Interviewer: This site on an Asgard group fructose-bisphosphatase mixes greasy helical side chains with acids and lysines, so a binder must cover hydrocarbon while accommodating charges that prefer water.

The target is: MSISKYNTLDSYLEAIQPEELSEILRELITISLEVPKQILTLLLGENDYSGIINVSGDEQLSLDIATQELFLQKIPNNLYSLLLGEETDEDNIKEGTGNFIILGDFIDGSSIIRSRSPGAIVNIINQEGITVAALTVSYTLYLRFDLATEIGFIQFIHDGESFRVIRDTLDISPSKSPVFGLGGKYNDHSAKQKLFVDALDIKGKNRYGGCMVQDMNNVFEKTGVFGYFAPKLRFVYEIIPYLYILSKVNGDGFYITADGHEIKYENIKPLDVKKLTQMHYLHRRVGFVGGSKDLIELWFKIDEL

The starting design, a 70-residue minibinder, is: GLTPEELEAERQRAIALVEGAMLWLAVMGKRPAEDRAVLEKIKRYIEANPGISLEELRRLHREVMERIDQ

Predicted complex (target, then binder):
């Protein structure tokens, strides 16, 4: 067992360079504490007004739009040059004076929130288009945070009163009693995809739930693999941040181009920062598979059989 | 007892199991060439025997899983 290097969230954040990056992360983490109340308010149909605005009117925001707007409003504009997310279009590009670009899916899994807890995924990149931090948030019984930066992985929770570090190292390879979650219908899979699922099912357990954050949490807790072969997941603010986290926890992964080519994380080119304000580039969907290294090796071994 | 359609589904499921096991052992196994040869023989046996009994499919399943557990 490795010895913990960071016993508190503050000690981890204080070690991050440059200080601007640490400040961005503090803002994201702090704002995330407000999201559960907003979720609850929208699910119960409550509003903060009486006598001014009709609750049944067009002025109700969807959970997706309201959650992203919370981050857009609260993150100081000197902490980023661009702040973009899944709800961003040509009319709401958020620009600032800082040195980093913040890219987020600020609520993932909202469509199934009545049955599954949602999450958030944030990719922070520099002006060269290279990921420098990835943060995920799980809005469950307690707030769970998984964070990776150049100084490593850290997992922490907020228990309603304070932050507690759970671990500052994680190794998900080799697999042990793994879980797997591969989206789409088995009968729609190619022959190669079916064989991969069949091999995983030899000792693994199917745990596909349909929220990327929660499904990836299963992989991190139990070892395993998660993915969606068809172009469903968002490359910029879902897949890249998870590939970055996987690189810090001895995992592996790849995305699948429109032409069907698998590109492993070590071969991913930097994002083209100039294209991030083009919606087809920002929001593009690709296939993805990620998890324990030995289980990713099964996929590539099919081509040798 | 099983209908002919249900038995055929079990036979196809057994073929898929053997194929998955071959892939698993090729990566995780200690004897990849030996394991491949044995499992290829099992796969061909099941493929050549459309009337294979459920009892025989279960026996072959146990043989495959014993190799997985080594």
């Amino acid at each position: 067992m490795s010895i913990s290097k960071y016993n508190t969230l503050d000690s981890y954040l204080e070690a991050i360079q440059p200080e601007e990056l640490s400040e961005i992360l503090r803002e994201l983490i702090t704002i995330s504490l407000e999201v559960p109340k907003q979720i609850l308010t929208l699910l119960l149909g409550e509003n903060d007004y009486s006598g001014i605005i009709n609750v049944s009117g067009d002025e109700q925001l969807s959970l997706d739009i309201a959650t992203q707007e919370l981050f857009l409003q609260k993150i100081p504009n000197n902490l980023y040059s661009l702040l973009l997310g899944e709800e961003t279009d040509e009319d709401n590009i958020k620009e600032g004076t800082g040195n980093f670009i913040i890219l987020g899916d600020f609520i993932d899994g909202s469509s199934i929130i009545r049955s599954r807890s949602p999450g958030a995924i944030v990719n922070i990149i520099n002006q060269e288009g290279i990921t420098v931090a990835a943060l995920t948030v799980s809005y469950t019984l307690y707030l769970r945070f998984d964070l990776a930066t150049e100084i490593g992985f850290i997992q922490f929770i907020h228990d309603g009163e304070s932050f507690r570090v759970i671990r500052d190292t994680l190794d998900i390879s080799p697999s042990k009693s793994p879980v797997f979650g591969l989206g789409g219908k088995y009968n729609d899979h190619s022959a190669k995809q079916k064989l991969f699922v069949d091999a995983l099912d030899i000792k693994g357990k199917n745990r596909y739930g349909g929220c990327m954050v929660q499904d990836m949490n299963n992989v991190f807790e139990k070892t395993g693999v998660f993915g969606y072969f068809a172009p469903k997941l968002r490359f910029v603010y879902e897949i890249i941040p998870y590939l970055y986290i996987l690189s810090k926890v001895n995992g592996d992964g790849f995305y699948i181009t429109a032409d069907g080519h698998e590109i492993k994380y070590e071969n991913i080119k930097p994002l083209d920062v100039k294209k991030l304000t083009q919606m087809h580039y920002l929001h593009r969907r690709v296939g993805f598979v990620g998890g324990s290294k030995d289980l990713i090796e099964l996929w590539f071994k099919i081509d040798e059989l | 007892g099983l209908t002919p359609e249900e038995l055929e589904a079990e036979r196809q499921r057994a073929i898929a199991l053997v194929e998955g096991a071959m892939l698993w052992l090729a990566v995780m196994g200690k004897r990849p060439a030996e394991d491949r040869a044995v499992l290829e023989k099992i796969k061909r046996y099941i493929e050549a025997n459309p009337g294979i009994s459920l009892e025989e499919l279960r026996r072959l399943h146990r043989e495959v899983m014993e190799r997985i557990d080594q």

How do they meet?

Designer: Mainly through the binder's first helix, with some help from its third. Every structure and outcome here is computed, not measured. Each mutant is compared with the parent, meaning the best design so far.

Interviewer: In the binder's first helix, Met28 lies against target Asp294. Does lysine in place of Met28 improve binding?

Designer: No, predicted binding is on a par, and the parent stays. Lys28 forms a salt bridge with Asp294, but binder Asp69 loses its bridge to target Lys203, among other shifts. The gains and losses may cancel.

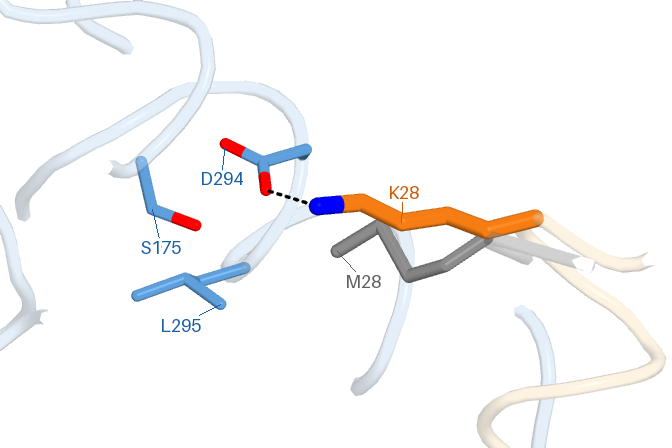
Lysine (orange) in place of Met28 (gray), with target Ser175, Asp294 and Leu295 in blue. Here and below, any dashes link polar atoms that lie close in one sampled model; the text counts only contacts that most of the models share.

Interviewer: Glu19, on the same helix, only grazes target Leu195. Does lysine in place of Glu19 gain or lose affinity?

Designer: It gains predicted affinity and becomes the parent. Lys19 also hardly reaches Leu195. Binder Trp24 gains a hydrogen bond to the backbone of target Ala199, but it does so in the previous mutant too, so the contacts don't explain the gain.

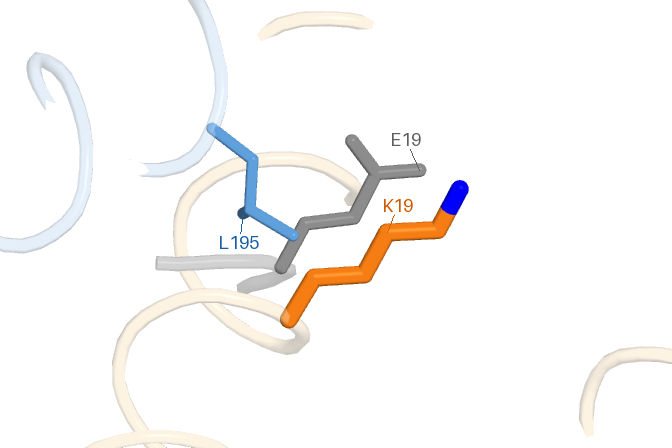
Lysine in place of Glu19, with target Leu195.

Interviewer: Binder Gly20 skims target Leu195, Ala199 and Ile202, and Met28 now just brushes target Lys203. Does alanine in place of Gly20, with lysine in place of Met28, leave binding intact?

Designer: Yes, and predicted binding improves, so both carry forward. Ala20 nestles against target Asp198, Ala199 and Ile202, while Lys28 pairs with target Asp294. Alanine may fill a small gap and steady the helix. Lys28 alone makes little difference in the starting design, but without a mutant isolating Ala20, the credit belongs to the pair.

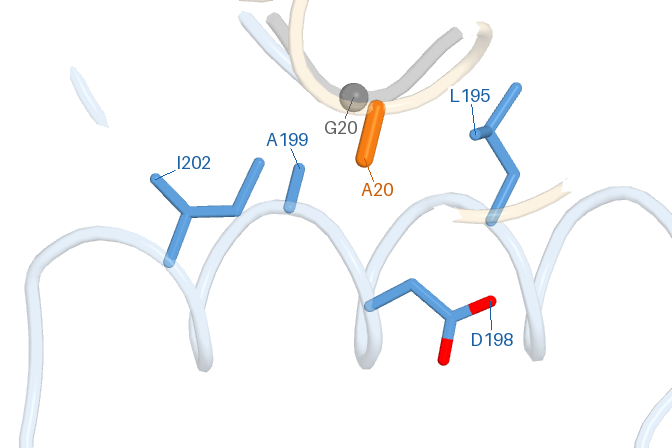
Alanine in place of Gly20, with target Leu195, Asp198, Ala199 and Ile202.

Interviewer: Ala26, also in the first helix, rests on target Lys301. Were the binder to carry glycine in place of Ala26, how would it fare?

Designer: Likely far worse than the parent. Gly26 scarcely reaches Lys301, and binder Ala20 loses target Ile202. Removing the methyl group probably costs both packing and helix stability.

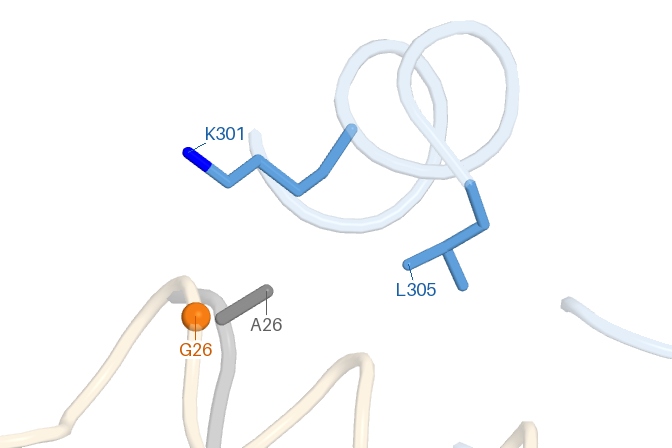
Glycine in place of Ala26, with target Lys301 and Leu305.

Interviewer: A turn earlier, Leu23 sits among target Leu298, Lys301, Ile302 and Leu305. Does tyrosine in place of Leu23 improve binding?

Designer: No, predicted binding declines sharply, and the mutant has no reliable placement on the target. I infer that this largely aliphatic patch fits leucine better than a longer, rigid ring with a polar tip.

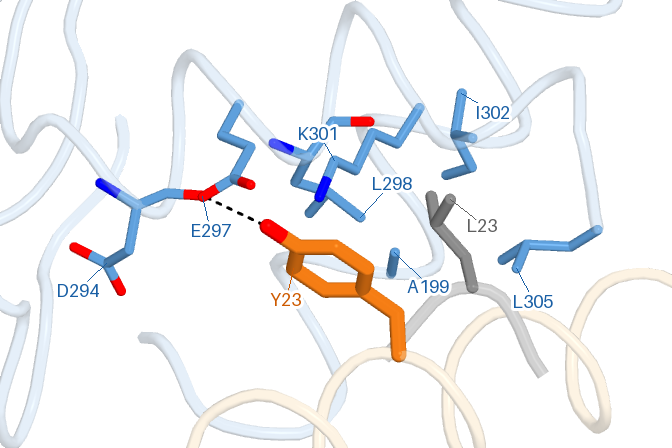
Tyrosine in place of Leu23, with target Leu298, Lys301, Ile302 and Leu305.

Interviewer: Besides its hydrogen bond, binder Trp24 contacts target Ala199, Ile202, Lys203, Leu295 and Leu298. His61, in the binder's third helix, grazes Ile202. Does glutamate in place of Trp24, with valine in place of His61, gain or lose affinity?

Designer: It loses a great deal of predicted affinity, and its position is too uncertain to assign contacts. I suspect the loss of the large ring, though this pair cannot separate the two mutations.

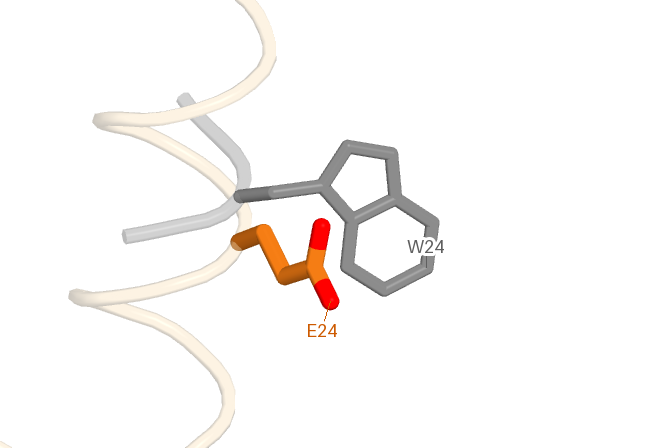
Glutamate in place of Trp24, with the parent laid onto the new pose and no target residue near enough to draw.

Interviewer: Does glutamate in place of Trp24 alone leave binding intact?

Designer: No, it severely impairs predicted binding, again with no trustworthy pose. This mutation is therefore damaging without Val61. A carboxylate is probably costly to strip of water beside the target's leucines and isoleucine, even with its Lys203 nearby.

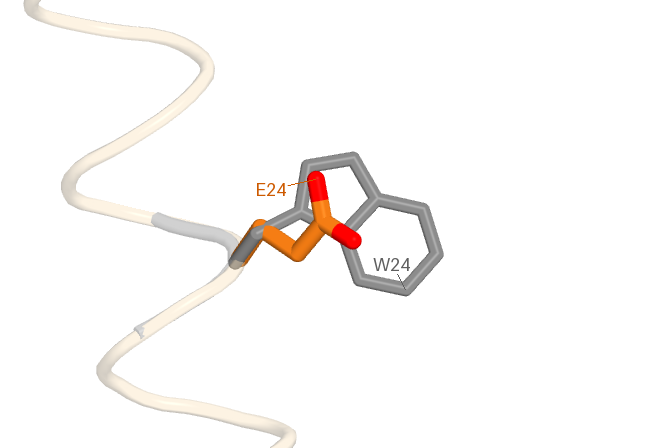
Glutamate alone in place of Trp24, with the parent laid onto the new pose and no target residue in drawing range.

Interviewer: Binder Ala20 meets target Asp198, Ala199 and Ile202, one turn from Trp24. How would tryptophan in place of Ala20, with aspartate in place of Trp24, fare?

Designer: Likely far worse than the parent, with no dependable docking. Aspartate may share glutamate's problem at position 24, and a ring at position 20 offers no rescue. Whether it adds crowding of its own is unresolved.

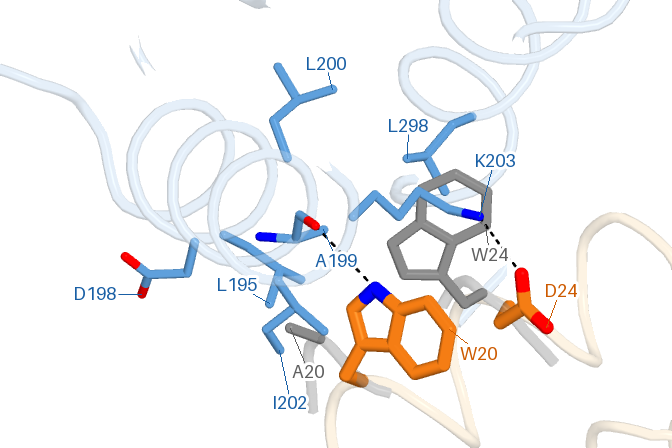
Tryptophan in place of Ala20 and aspartate in place of Trp24, with target Asp198, Ala199, Ile202 and Lys203.

Interviewer: Ala33 in the binder's second helix and Arg67 in its third make no lasting contact with the target. Does glutamate in place of Ala33, with glutamine in place of Arg67, improve binding?

Designer: No, predicted binding declines. Neither new residue engages the target, so contacts offer no explanation. Both mutations make the binder more negative, which might matter, as might an effect on its fold.

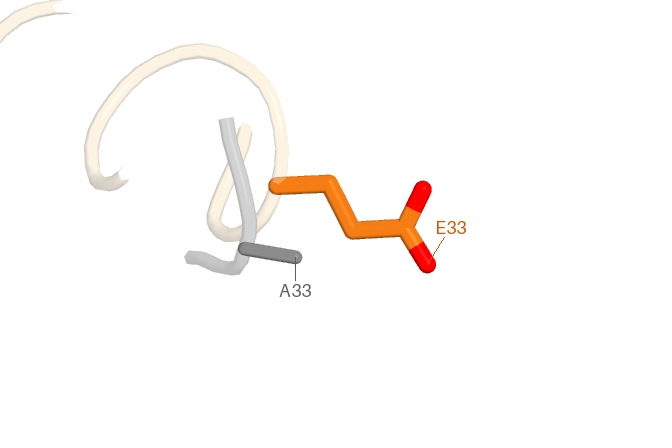
Glutamate in place of Ala33, with no target residue near enough to draw.

Interviewer: Back to binder Leu23, in the patch around target Leu298 and Ile302. Does lysine in place of Leu23 gain or lose affinity?

Designer: It loses predicted affinity by a wide margin. Lys23 touches target Leu195, Ile302 and Leu305 and hydrogen bonds to the backbones of the last two, but leaves Leu298 and Lys301. Binder Ala20 and Trp24 both lose target Ala199. The new bonds apparently cannot repay putting a charge in a greasy patch.

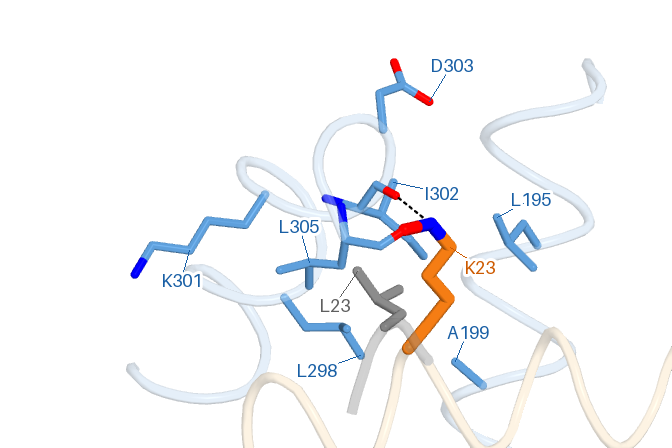
Lysine in place of Leu23, with target Leu195, Leu298, Ile302 and Leu305.

Interviewer: Binder Ala20 lies against target Asp198, Ala199 and Ile202, while Ile68, in the third helix, just brushes target Lys203. Does tyrosine in place of Ala20, with tryptophan in place of Ile68, leave binding intact?

Designer: No, predicted binding is badly impaired, and no convincing complex emerges. Tyrosine may be too large for the space alanine occupies, but either mutation could be responsible.

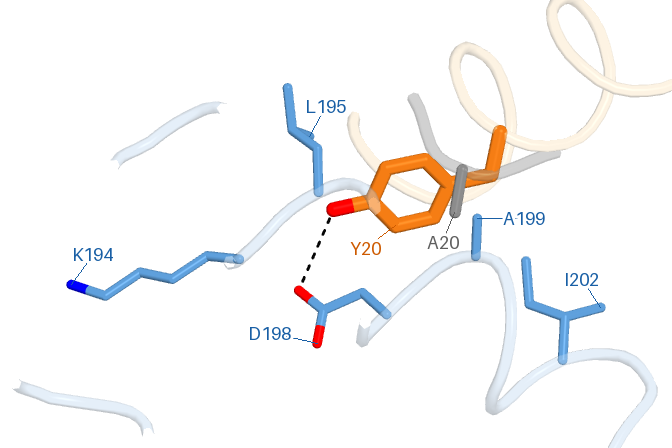
Tyrosine in place of Ala20, with target Leu195, Asp198, Ala199 and Ile202.

Interviewer: Lys43, in the binder's second helix, grazes target Leu305. How would aspartate in place of Lys43 fare, together with arginine in place of that same Ala20?

Designer: Likely far worse than the parent, and the modelled placement is unreliable. Arginine could in principle pair with target Asp198, but may lack room. That fits the other large residues at position 20, although each comes with a second mutation.

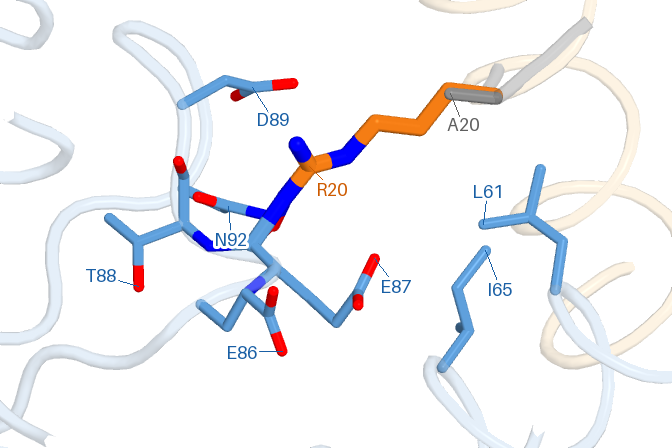
Arginine in place of Ala20, with the parent laid onto the new pose and target residues including Leu61, Ile65, Glu86 and Asp89.

Interviewer: Binder Trp24 still bonds to the backbone of target Ala199 and spans Ile202, Lys203, Leu295 and Leu298. Does tyrosine in place of Trp24 improve binding?

Designer: Yes, predicted binding improves greatly, and this becomes the parent. Tyr24 keeps only Ile202 and Lys203, and binder Ala20 loses Ile202. However, binder Leu23 gains target Leu195 and Ala199, and Lys28 gains a hydrogen bond to target Ser175. The smaller ring may let the helix seat better while keeping a packing surface that the acids lack.

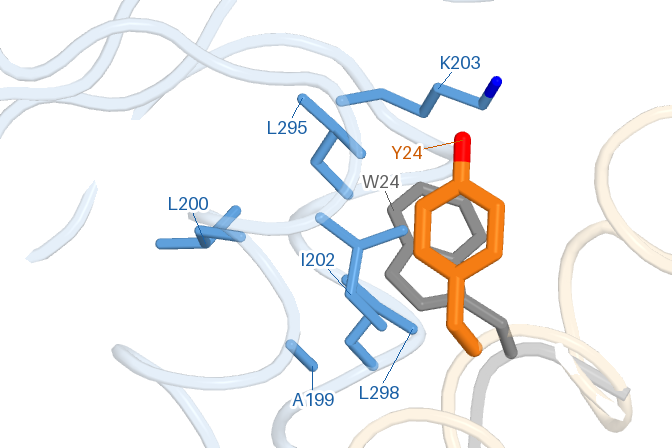
Tyrosine in place of Trp24, with target Ala199, Ile202, Lys203, Leu295 and Leu298.

Interviewer: Val27, in the binder's first helix, tucks against target Glu297, Leu298 and Lys301. Does lysine in place of Val27 gain or lose affinity?

Designer: It loses heavily in predicted affinity, with no well-defined pose. Despite the nearby Glu297, this spot probably suits a compact hydrocarbon that covers Leu298 and the nonpolar stems of its charged neighbours.

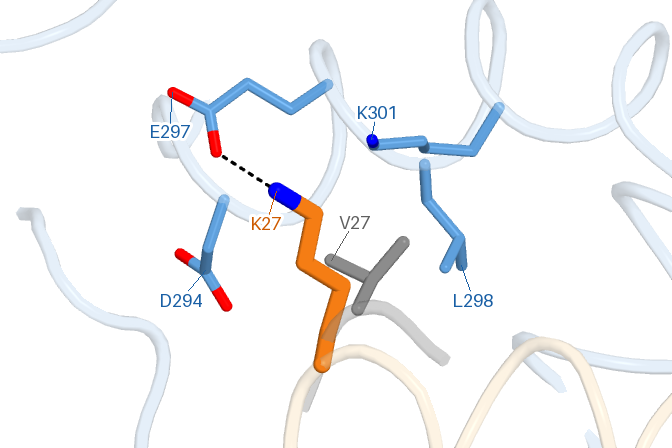
Lysine in place of Val27, with target Asp294, Glu297, Leu298 and Lys301.

Interviewer: Binder Lys28 engages target Ser175 and Asp294, and Ile68 now leans on target Ile202. Does arginine in place of Lys28, with tryptophan in place of Ile68, leave binding intact?

Designer: No, it strongly impairs predicted binding. Arg28 keeps the hydrogen bond and salt bridge, while Trp68 contacts target Lys203 instead of Ile202. That makes tryptophan the likelier cause, but neither mutation appears alone.

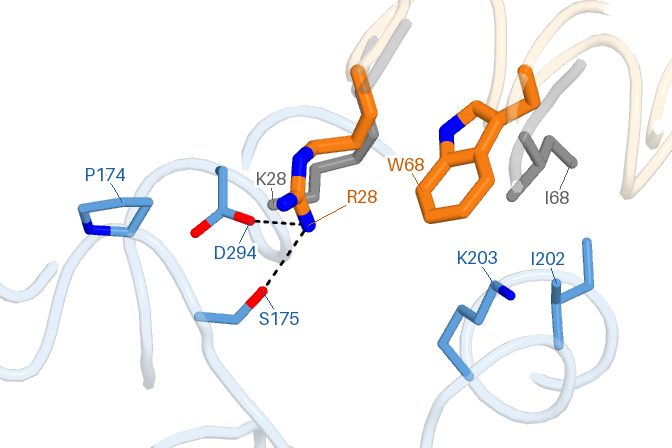
Arginine in place of Lys28 and tryptophan in place of Ile68, with target Ser175, Ile202, Lys203 and Asp294.

Interviewer: Return to Val27, against target Glu297, Leu298 and Lys301. Were the binder to carry glutamine in place of Val27, how would it fare?

Designer: Likely far worse than the parent. Gln27 keeps Leu298 and Lys301 and bonds to the backbone of target Asp294, but loses Glu297, while binder Ala26 comes off Lys301. Even uncharged, a longer polar side chain seems to disturb the fit.

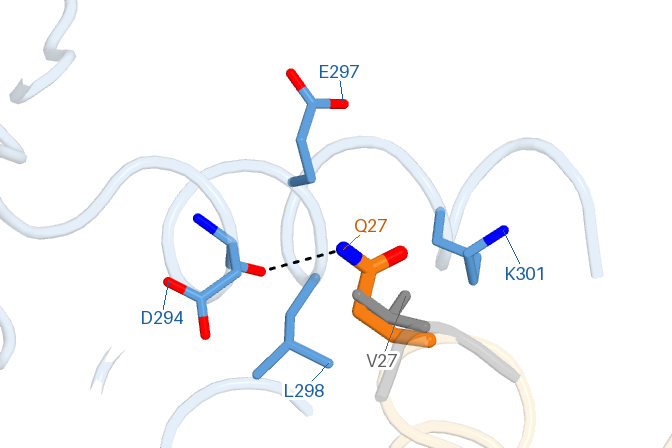
Glutamine in place of Val27, with target Asp294, Glu297, Leu298 and Lys301.

Interviewer: At that same spot, does arginine in place of Val27 improve binding?

Designer: No, predicted binding declines steeply. Arg27 keeps target Leu298 and forms a salt bridge with Asp294. Meanwhile binder Ala26 loses target Lys301, and Lys28 loses its bond to target Ser175 and its packing against Asp294. The new bridge appears to come at the neighbours' expense.

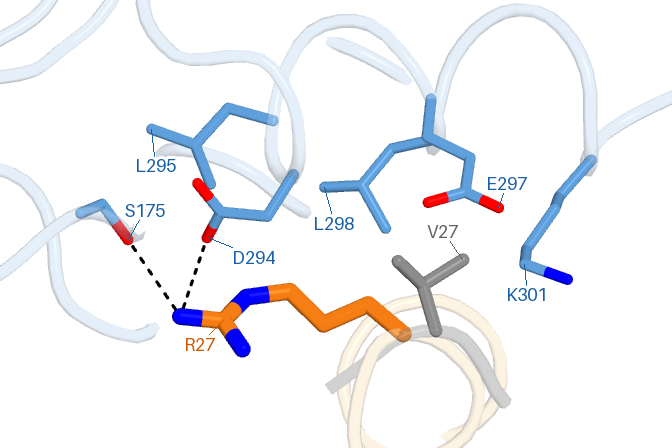
Arginine in place of Val27, with target Ser175, Asp294, Leu298 and Lys301.

Interviewer: Which design is best overall?

Designer: The one with lysine in place of Glu19, alanine in place of Gly20, tyrosine in place of Trp24 and lysine in place of Met28. It is predicted to bind far better than the start, with a confidently modelled interface.

Its sequence is: GLTPEELEAERQRAIALVKAAMLYLAVKGKRPAEDRAVLEKIKRYIEANPGISLEELRRLHREVMERIDQ

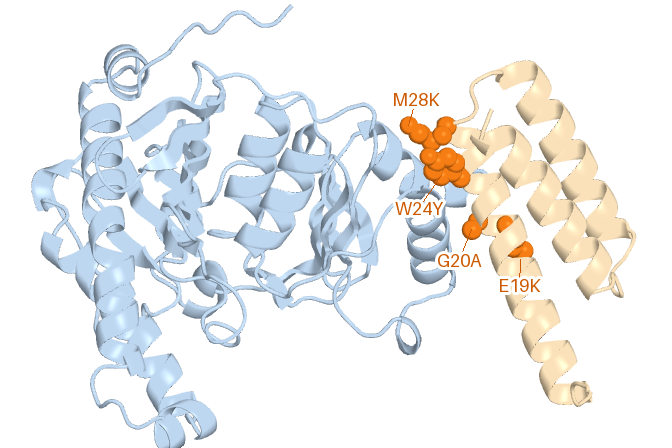
The final complex, with the target pale blue, the binder pale orange and side chains that differ from the start as orange spheres.

Interviewer: What does this target want from a binder?

Designer: The predictions favor a helix with a snug nonpolar face: Leu23 in the patch around target Leu298 and Ile302, Val27 over Leu298, and Ala26 against target Lys301. Position 24 suits an aromatic ring beside target Ile202 and Lys203, tyrosine more than tryptophan, and position 20 probably needs to stay small.

Charges sit around that face. In the best design, binder Lys28 meets target Asp294 and Ser175, binder Arg13 meets target Asp198 and Tyr186, and binder Asp69 meets target Lys203, while the binder's Met65 and Ile68 cover Ile202. The separate worth of these contacts is unestablished. Lysine is also favored over glutamate at position 19, for unclear reasons.

The predictions argue against an acid at binder position 24, glycine at 26, tyrosine or lysine at 23, long polar side chains at 27 and, less certainly, bulk at 20 or 68. They favor keeping the central packing over trading it for an extra hydrogen bond or salt bridge.